# Binding the loop and helices of sigma-24

Let us begin with a serine. It sits where a glycine-rich loop meets a helix, offering both its hydroxyl and its backbone for hydrogen bonds. It belongs to our target, RNA polymerase subunit sigma-24 from Actinomycetota.

Here is the target: MHAVTLDAPRSVESATPSFAAVAEELLDDVYGYLLYLTKNWAVAEDLTSETFEAAFKKWRRFDPRRGTPRAWLLAIARTTALDWFRADSRRQRREERADAAEPRRDTAGGFGEGLSPALEEGLRALTAGEREVVALRVVLDLDGEETARLLGITPTAVSTRLSRALTKLEERMRDHDVV

And here is our starting minibinder, 69 residues long: MSELEKKAKKNALEELKVFYAVTGKNLPEVYVDGKKFVKKLFRQYFPDASDEELDELFEEVWKEFMKRV

Folding the sequences together gives this model.
């Protein structure tokens, strides 16, 4: 009695989409996230290009077993934005010495500007961490584990922040009689 | 109007996603009440649009929203 030989060779390599397809699908998500972080659409455009350039160079290292292309690209985008904030902070300190200008406070919450006043005010009432969790979990549809890895916090902390943020948003939207 | 329409739809989609999360993912409530909410937003972008035009814009956004539900 012979053992049954496995019939199907495992010769197919790729379930991974092409980088071009990934870039086309996720361009607006990356741009929107960077716009949220920088609050400057010209900078967001530049950092979007920089993000996809870096992503293209790293694409063969992408492992679909470790995460989605969305989470992977957003992590690169976040790193690119943080590097820009560090450089911009140094540039702004030099300009403050040469030109006395007050820093502008951006009140944009969530994924973009031009939202209803009720939603904009609700997002303003959140902490920065709460707004970022809403952007990632609700607007960008990352799951709790992907969000936690991206932010460097626990999945429980993500869940707690999201719950608090949604409660605050519900209260503010109800107060403005949005419905 | 293509640029303004794209922005309005993007913002409407974002607001629907927030409304969905806030209501505990209650799709009937999101459709009925969310439609009213989004049409008010669209009126800010397009003050002269007819109700039929705003309904069409909403249905386009609803289709996109449902891809992720």
């Amino acid at each position: 009695m012979h053992a049954v030989t496995l019939d199907a060779p495992r010769s197919v390599e790729s379930a991974t989409p092409s980088f071009a397809a990934v870039a086309e699908e996720l361009l607006d998500d990356v741009y929107g996230y960077l716009l949220y972080l920088t609050k400057n659409w010209a900078v967001a455009e530049d950092l979007t290009s920089e993000t996809f350039e870096a992503a293209f160079k790293k694409w063969r290292r992408f492992d679909p077993r470790r995460g989605t292309p969305r989470a992977w690209l957003l992590a690169i985008a976040r790193t690119t934005a943080l590097d820009w904030f560090r450089a911009d902070s140094r540039r702004q300190r030099r300009e403050e010495r040469a030109d006395a200008a007050e820093p502008r406070r951006d009140t944009a919450g969530g994924f973009g500007e031009g939202l209803s006043p009720a939603l904009e005010e609700g997002l303003r009432a959140l902490t920065a961490g709460e707004r970022e969790v809403v952007a990632l979990r609700v607007v960008l549809d990352l799951d709790g584990e992907e969000t936690a890895r991206l932010l460097g916090i626990t999945p429980t902390a993500v869940s707690t922040r999201l719950s608090r943020a949604l409660t605050k948003l519900e209260e503010r939207m109800r107060d403005h009689d949005v419905v | 109007m293509s640029e303004l329409e794209k922005k309005a739809k993007k913002n409407a989609l974002e607001e629907l996603k927030v409304f969905y999360a806030v209501t505990g993912k209650n799709l009937p409530e999101v459709y009925v009440d969310g439609k009213k909410f989004v049409k008010k937003l669209f009126r800010q972008y397009f003050p002269d649009a007819s109700d039929e035009e705003l309904d069409e814009l909403f249905e386009e956004v609803w289709k996109e929203f449902m891809k992720r539900v």

Every structure and binding outcome we discuss is computed, and none has been measured.

The binder's first helix supplies most of the interface, its second meets the target around L115 and M173, and its third reaches target D141. Each design makes replacements in the incumbent, meaning the best design so far.

## The loop around target S116

Our first design combines K7→N and N11→D in the first helix. Binder K7 only grazes target E113, while N11 hydrogen-bonds to the E113 backbone and rests against target L115.

For binding to the target, the pair is predicted to be harmful, and no reliable bound arrangement emerges. Aspartate lacks asparagine's hydrogen-bond donor, and both replacements make the binder more negative near a target glutamate. Either effect could contribute.

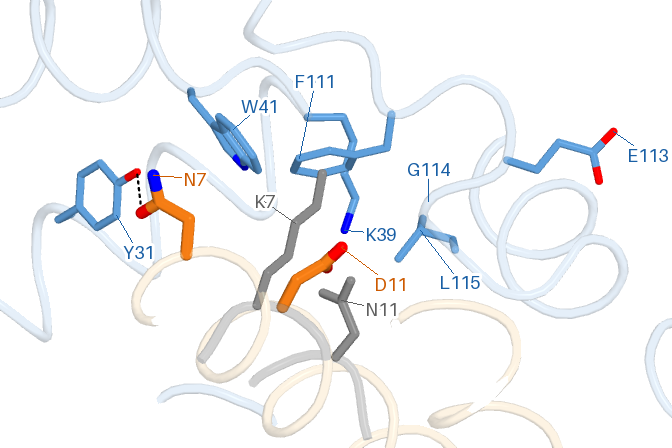
Binder N11→D and K7→N near target F111, E113, G114 and L115, with old side chains gray, new ones orange and target residues blue. Only one of the repeated predictions is pictured each time, with dashes for its possible hydrogen bonds; the description keeps to bonds found in a majority of the models.

Next come E15→Q and V22→I. Binder E15 lies against target L115, S116 and L119, hydrogen-bonding to the serine's side chain and backbone. Binder V22 touches target E170.

This variant is expected to lose a great deal of affinity, and its placement is uncertain. A neutral amide may hold the serine less firmly than a carboxylate does, or isoleucine may crowd its neighbors.

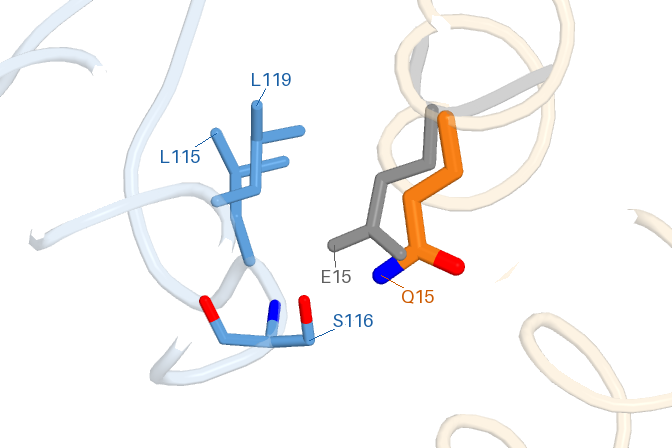
Binder E15→Q, overlaid on the earlier design's pose, with target L115, S116 and L119.

Now take N11→Y alone, putting a ring where the binder's asparagine meets target L115 and the E113 backbone.

Compared with the incumbent, this is predicted to preserve affinity. The tyrosine gives up the hydrogen bond and lies against target G114 and L115, so packing may compensate. As with every tie, we keep the incumbent.

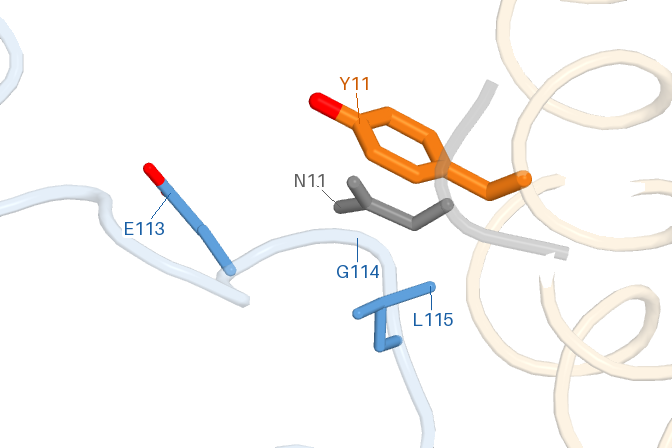
Binder N11→Y beside target E113, G114 and L115.

## The flanks and center of the interface

Consider K10→Q with R68→M. Binder K10 has no regular partner here. R68, on the third helix, forms a salt bridge with target D141 but also sits near the positive charge of target R70.

For modelled binding, the pair is inconsequential. Neither new side chain settles on the target, and contacts shift around target G114. Perhaps losing an attraction and a repulsion together roughly balances out.

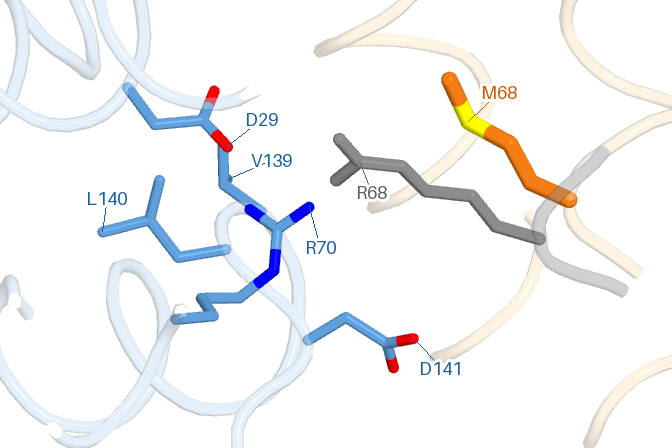
Binder R68→M with target D29, R70 and D141.

K7→R keeps the positive charge at the binder position that brushes target E113.

The variant is expected to keep the incumbent's affinity. The arginine finds no lasting contact, which suggests that this peripheral position has little reason to prefer one basic side chain over another.

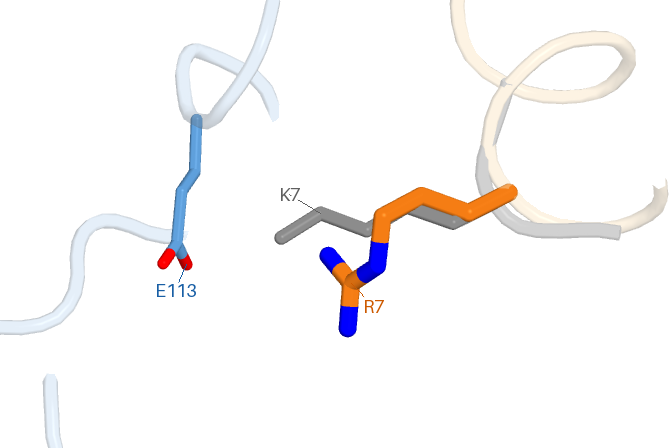
Binder K7→R and target E113.

Back in the center, we have E15→V and V18→L. Binder E15 holds target S116, and both E15 and V18 lean on target L119.

Against the incumbent, these replacements are predicted to reduce affinity sharply, leaving no trustworthy complex to inspect. Valine cannot supply glutamate's hydrogen bonds, and leucine may be too large at position 18. We cannot separate the two effects.

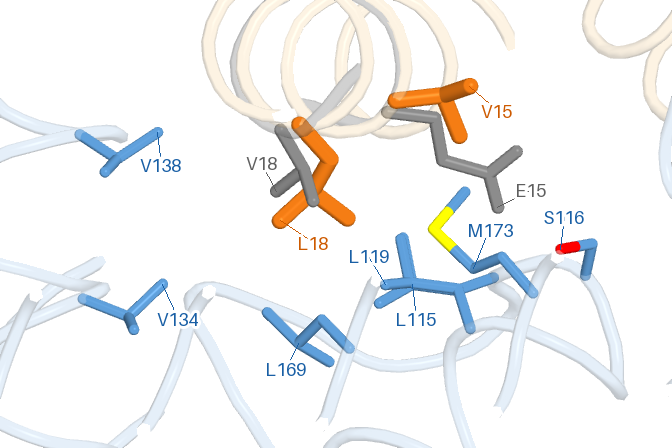
Binder V18→L and E15→V, overlaid on the earlier design's pose, with target L115, S116, L119 and V138.

E15→Q now appears with R68→D. The binder's glutamate is the partner of target S116, and its arginine is the partner of target D141.

The computed effect on binding is very harmful, and the binder has no well-defined position. Aspartate could repel D141. Still, both designs containing E15→Q fare badly, so suspicion grows around the missing carboxylate at position 15.

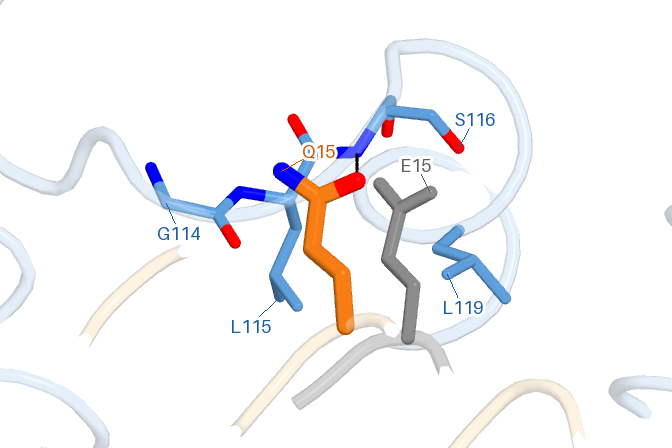
Binder E15→Q with target G114, L115, S116 and L119.

## The binder's second helix and the target's C-terminal region

Here we pair Y20→R with L41→F. Binder Y20, in the first helix, makes no consistent contact, while L41, in the second, rests on target L115.

This variant is expected to gain substantial affinity, and it becomes the incumbent, carrying both replacements forward. F41 lies against target S116, while R20 has no steady partner. Elsewhere, binder E14 gains a hydrogen bond to target Y36, binder N11 trades target E113 and L115 for G114, and binder F37 leaves target M173. The larger ring may reseat the loop, and arginine may suit the site's many acidic residues, but the credit belongs to the pair.

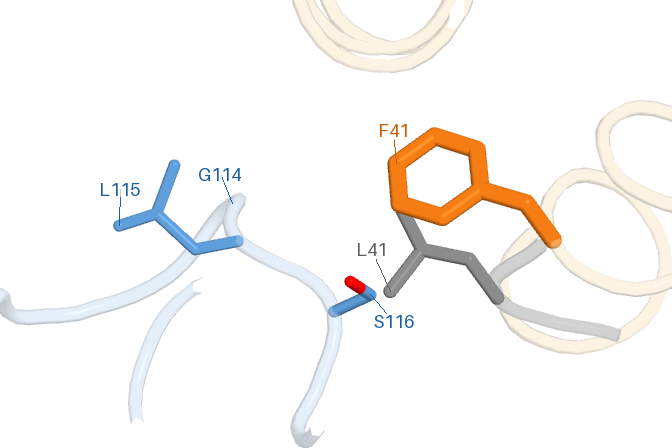
Binder L41→F beside target G114, L115 and S116.

Move along the first helix to V22→Y and T23→F. In this incumbent, binder V22 nestles among target L169, E170 and M173, and binder T23 touches target V179.

The two rings are predicted to reduce affinity severely, and no convincing complex forms in the prediction. Crowding is a plausible reason, since both occupy far more room than the side chains they replace.

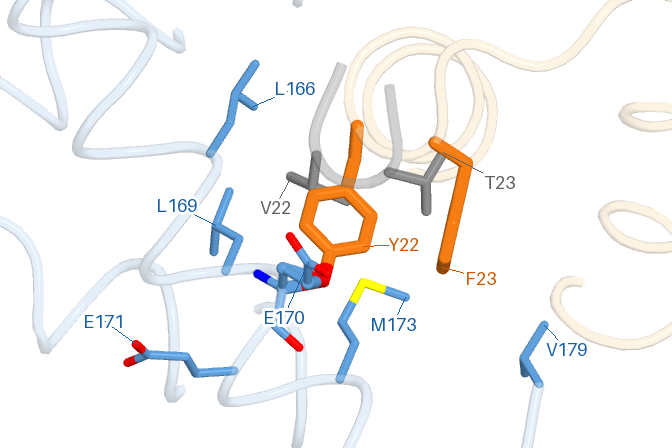
Binder V22→Y and T23→F with target L169, E170, M173 and V179.

What about A21→T with V22→A? Binder A21 fits against target V138 and L166, next to the valine's patch around target M173.

For binding, this combination is predicted to be strongly harmful, again without a dependable placement. Threonine brings bulk and a hydroxyl to a hydrophobic spot, while alanine at 22 may leave a gap. Either could spoil a close fit.

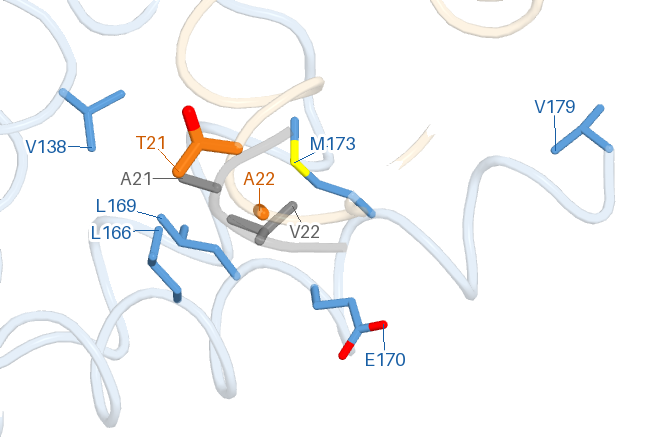
Binder V22→A and A21→T with target V138, L166, L169, E170 and M173.

Then we have K9→I and F37→Y. Binder K9 has no stable contact with the target, and F37, on the second helix, now only skims target S116.

The variant is expected to gain affinity, so both replacements enter the incumbent. Y37 hydrogen-bonds to target S116 and lies against M173 and V178, while I9 finds no regular partner. A ring with a hydroxyl seems well suited to this mixed surface, though isoleucine could also help through the binder's own structure.

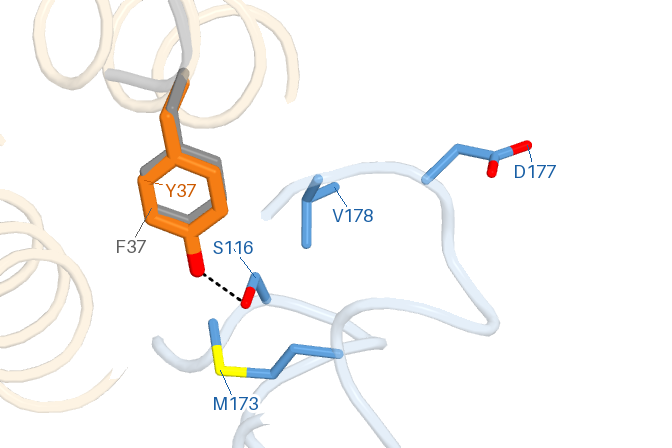
Binder F37→Y with target S116, M173, D177 and V178.

## Around target L115, V139 and D141

E15→L and A21→V make the first helix more hydrophobic. Binder E15 still bonds to target S116 and touches L119, and binder A21 meets target V138 and L166.

Relative to the incumbent, the pair is predicted to cut affinity heavily, with the bound geometry unresolved. Leucine has no polar group for the serine, and valine, like threonine, may be too bulky at 21.

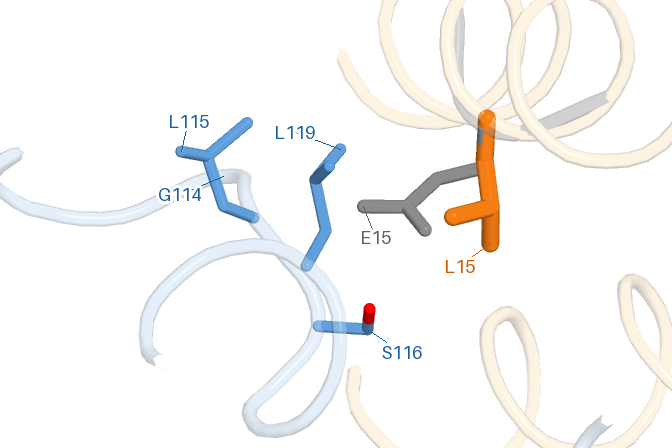
Binder E15→L, overlaid on the earlier design's pose, with target G114, L115, S116 and L119.

On the binder's second helix, Q44→M changes a residue in glancing contact with target L115, S116 and P117.

For predicted binding, the replacement makes little difference. Methionine brushes the same residues just as lightly, probably burying too little surface to matter.

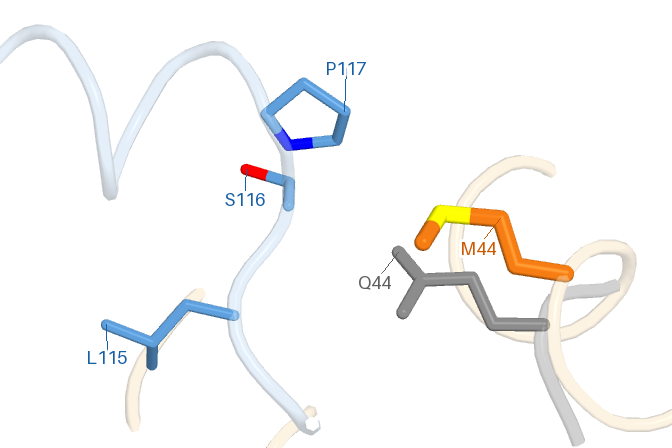
Binder Q44→M near target L115, S116 and P117.

Now consider E14→Y with R68→H. Binder E14 hydrogen-bonds to target Y36 and touches V139, while binder R68 has its salt bridge to target D141.

This variant is expected to match the incumbent's affinity, and we set it aside. Y14 lies against target F111, L115 and V139, and H68 hydrogen-bonds to target D141. Binder Q44 gains backbone bonds to target G114 and L115, but binder K10 loses a salt bridge that the incumbent makes with target D28. The gains and losses may cancel.

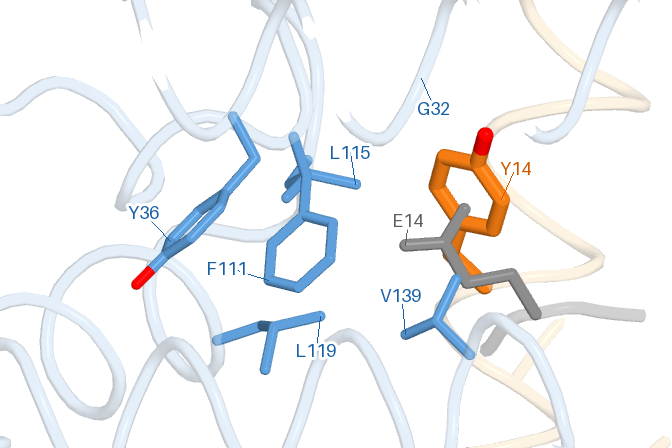
Binder E14→Y with target Y36, F111, L115 and V139.

We meet R68→H again, opposite target D141, this time with Y37→R. The binder's tyrosine bonds to target S116 and covers M173 and V178.

Compared with the incumbent, this design is predicted to reduce affinity greatly. R37 keeps a bond to the serine and H68 bonds to D141, but the ring's hydrophobic contacts vanish. Binder F19 and F41 also lose their hold on target V179 and S116, respectively. Since the previous design tolerates H68, losing the ring is the likelier cause.

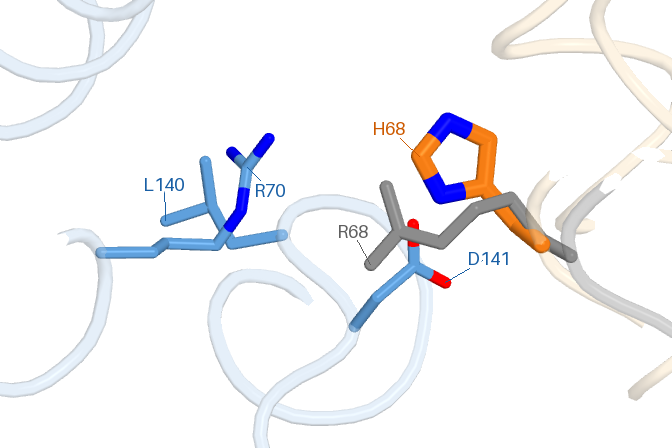
Binder R68→H with target R70, L140 and D141.

E14→K reverses the charge of the binder residue that bonds to target Y36 and rests on V139.

For binding to the target, this is predicted to be beneficial, and the design becomes the incumbent. K14 hydrogen-bonds to the backbone of target F111 and lies along L115. Binder Q44 and Y45 also gain contacts with the loop. Those gains and the L115 contact appear in the tied E14→Y design too, so the advantage may lie in lysine's backbone bond or its positive charge.

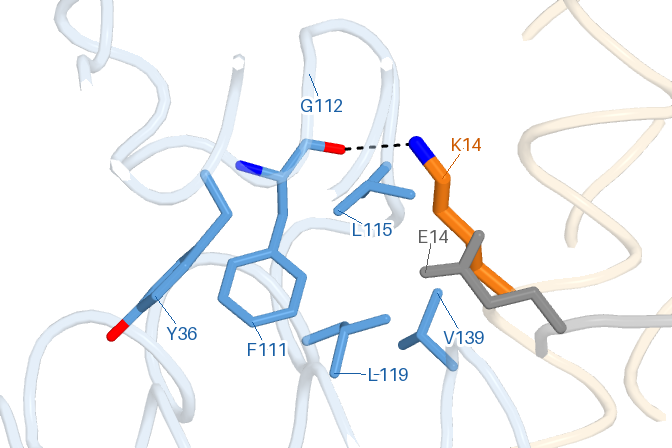
Binder E14→K with target Y36, F111, G112, L115 and V139.

## The interface as a whole

The best design overall carries K9→I, E14→K, Y20→R, F37→Y and L41→F, and is predicted to bind far better than the start.

Its sequence is: MSELEKKAIKNALKELKVFRAVTGKNLPEVYVDGKKYVKKFFRQYFPDASDEELDELFEEVWKEFMKRV

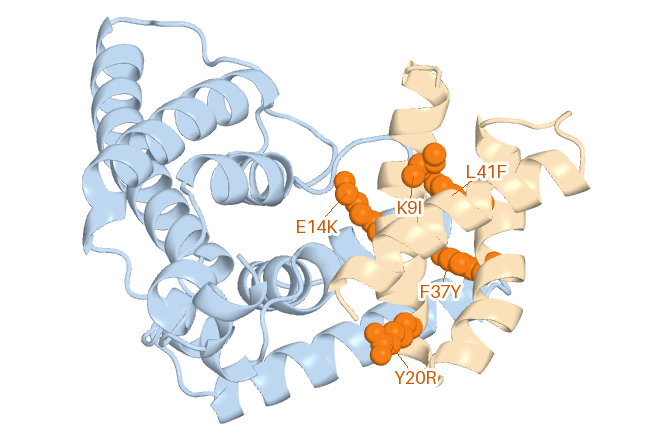
The whole final complex, with the target pale blue, the binder pale orange and side chains that differ from the start as orange spheres.

So what does this target want? The predictions favor a first helix with glutamate at 15 to hold target S116, and lysine at 14 to reach the loop backbone. Binder K17 bridges to target D141, though no design tests it. Compact hydrophobic residues follow, with binder V18 against target L119, A21 against target V138 and L166, and V22 against target E170 and M173.

On the second helix, the predictions favor rings: tyrosine at 37 over target M173 and V178, and phenylalanine at 41 against target L115 and S116. The tyrosine's bond to the serine is absent from the final model, so its packing may matter more. Remember that these rings arrive alongside binder I9 and R20, whose contributions remain unknown.

Binder positions 7, 11, 44 and 68 each tolerate some change. The predictions argue against giving up the carboxylate at 15, resizing the small residues at 18, 21 and 22, adding a ring at 23, putting arginine at 37, or placing aspartate at 11 or 68, although each of these cautions rests on paired replacements.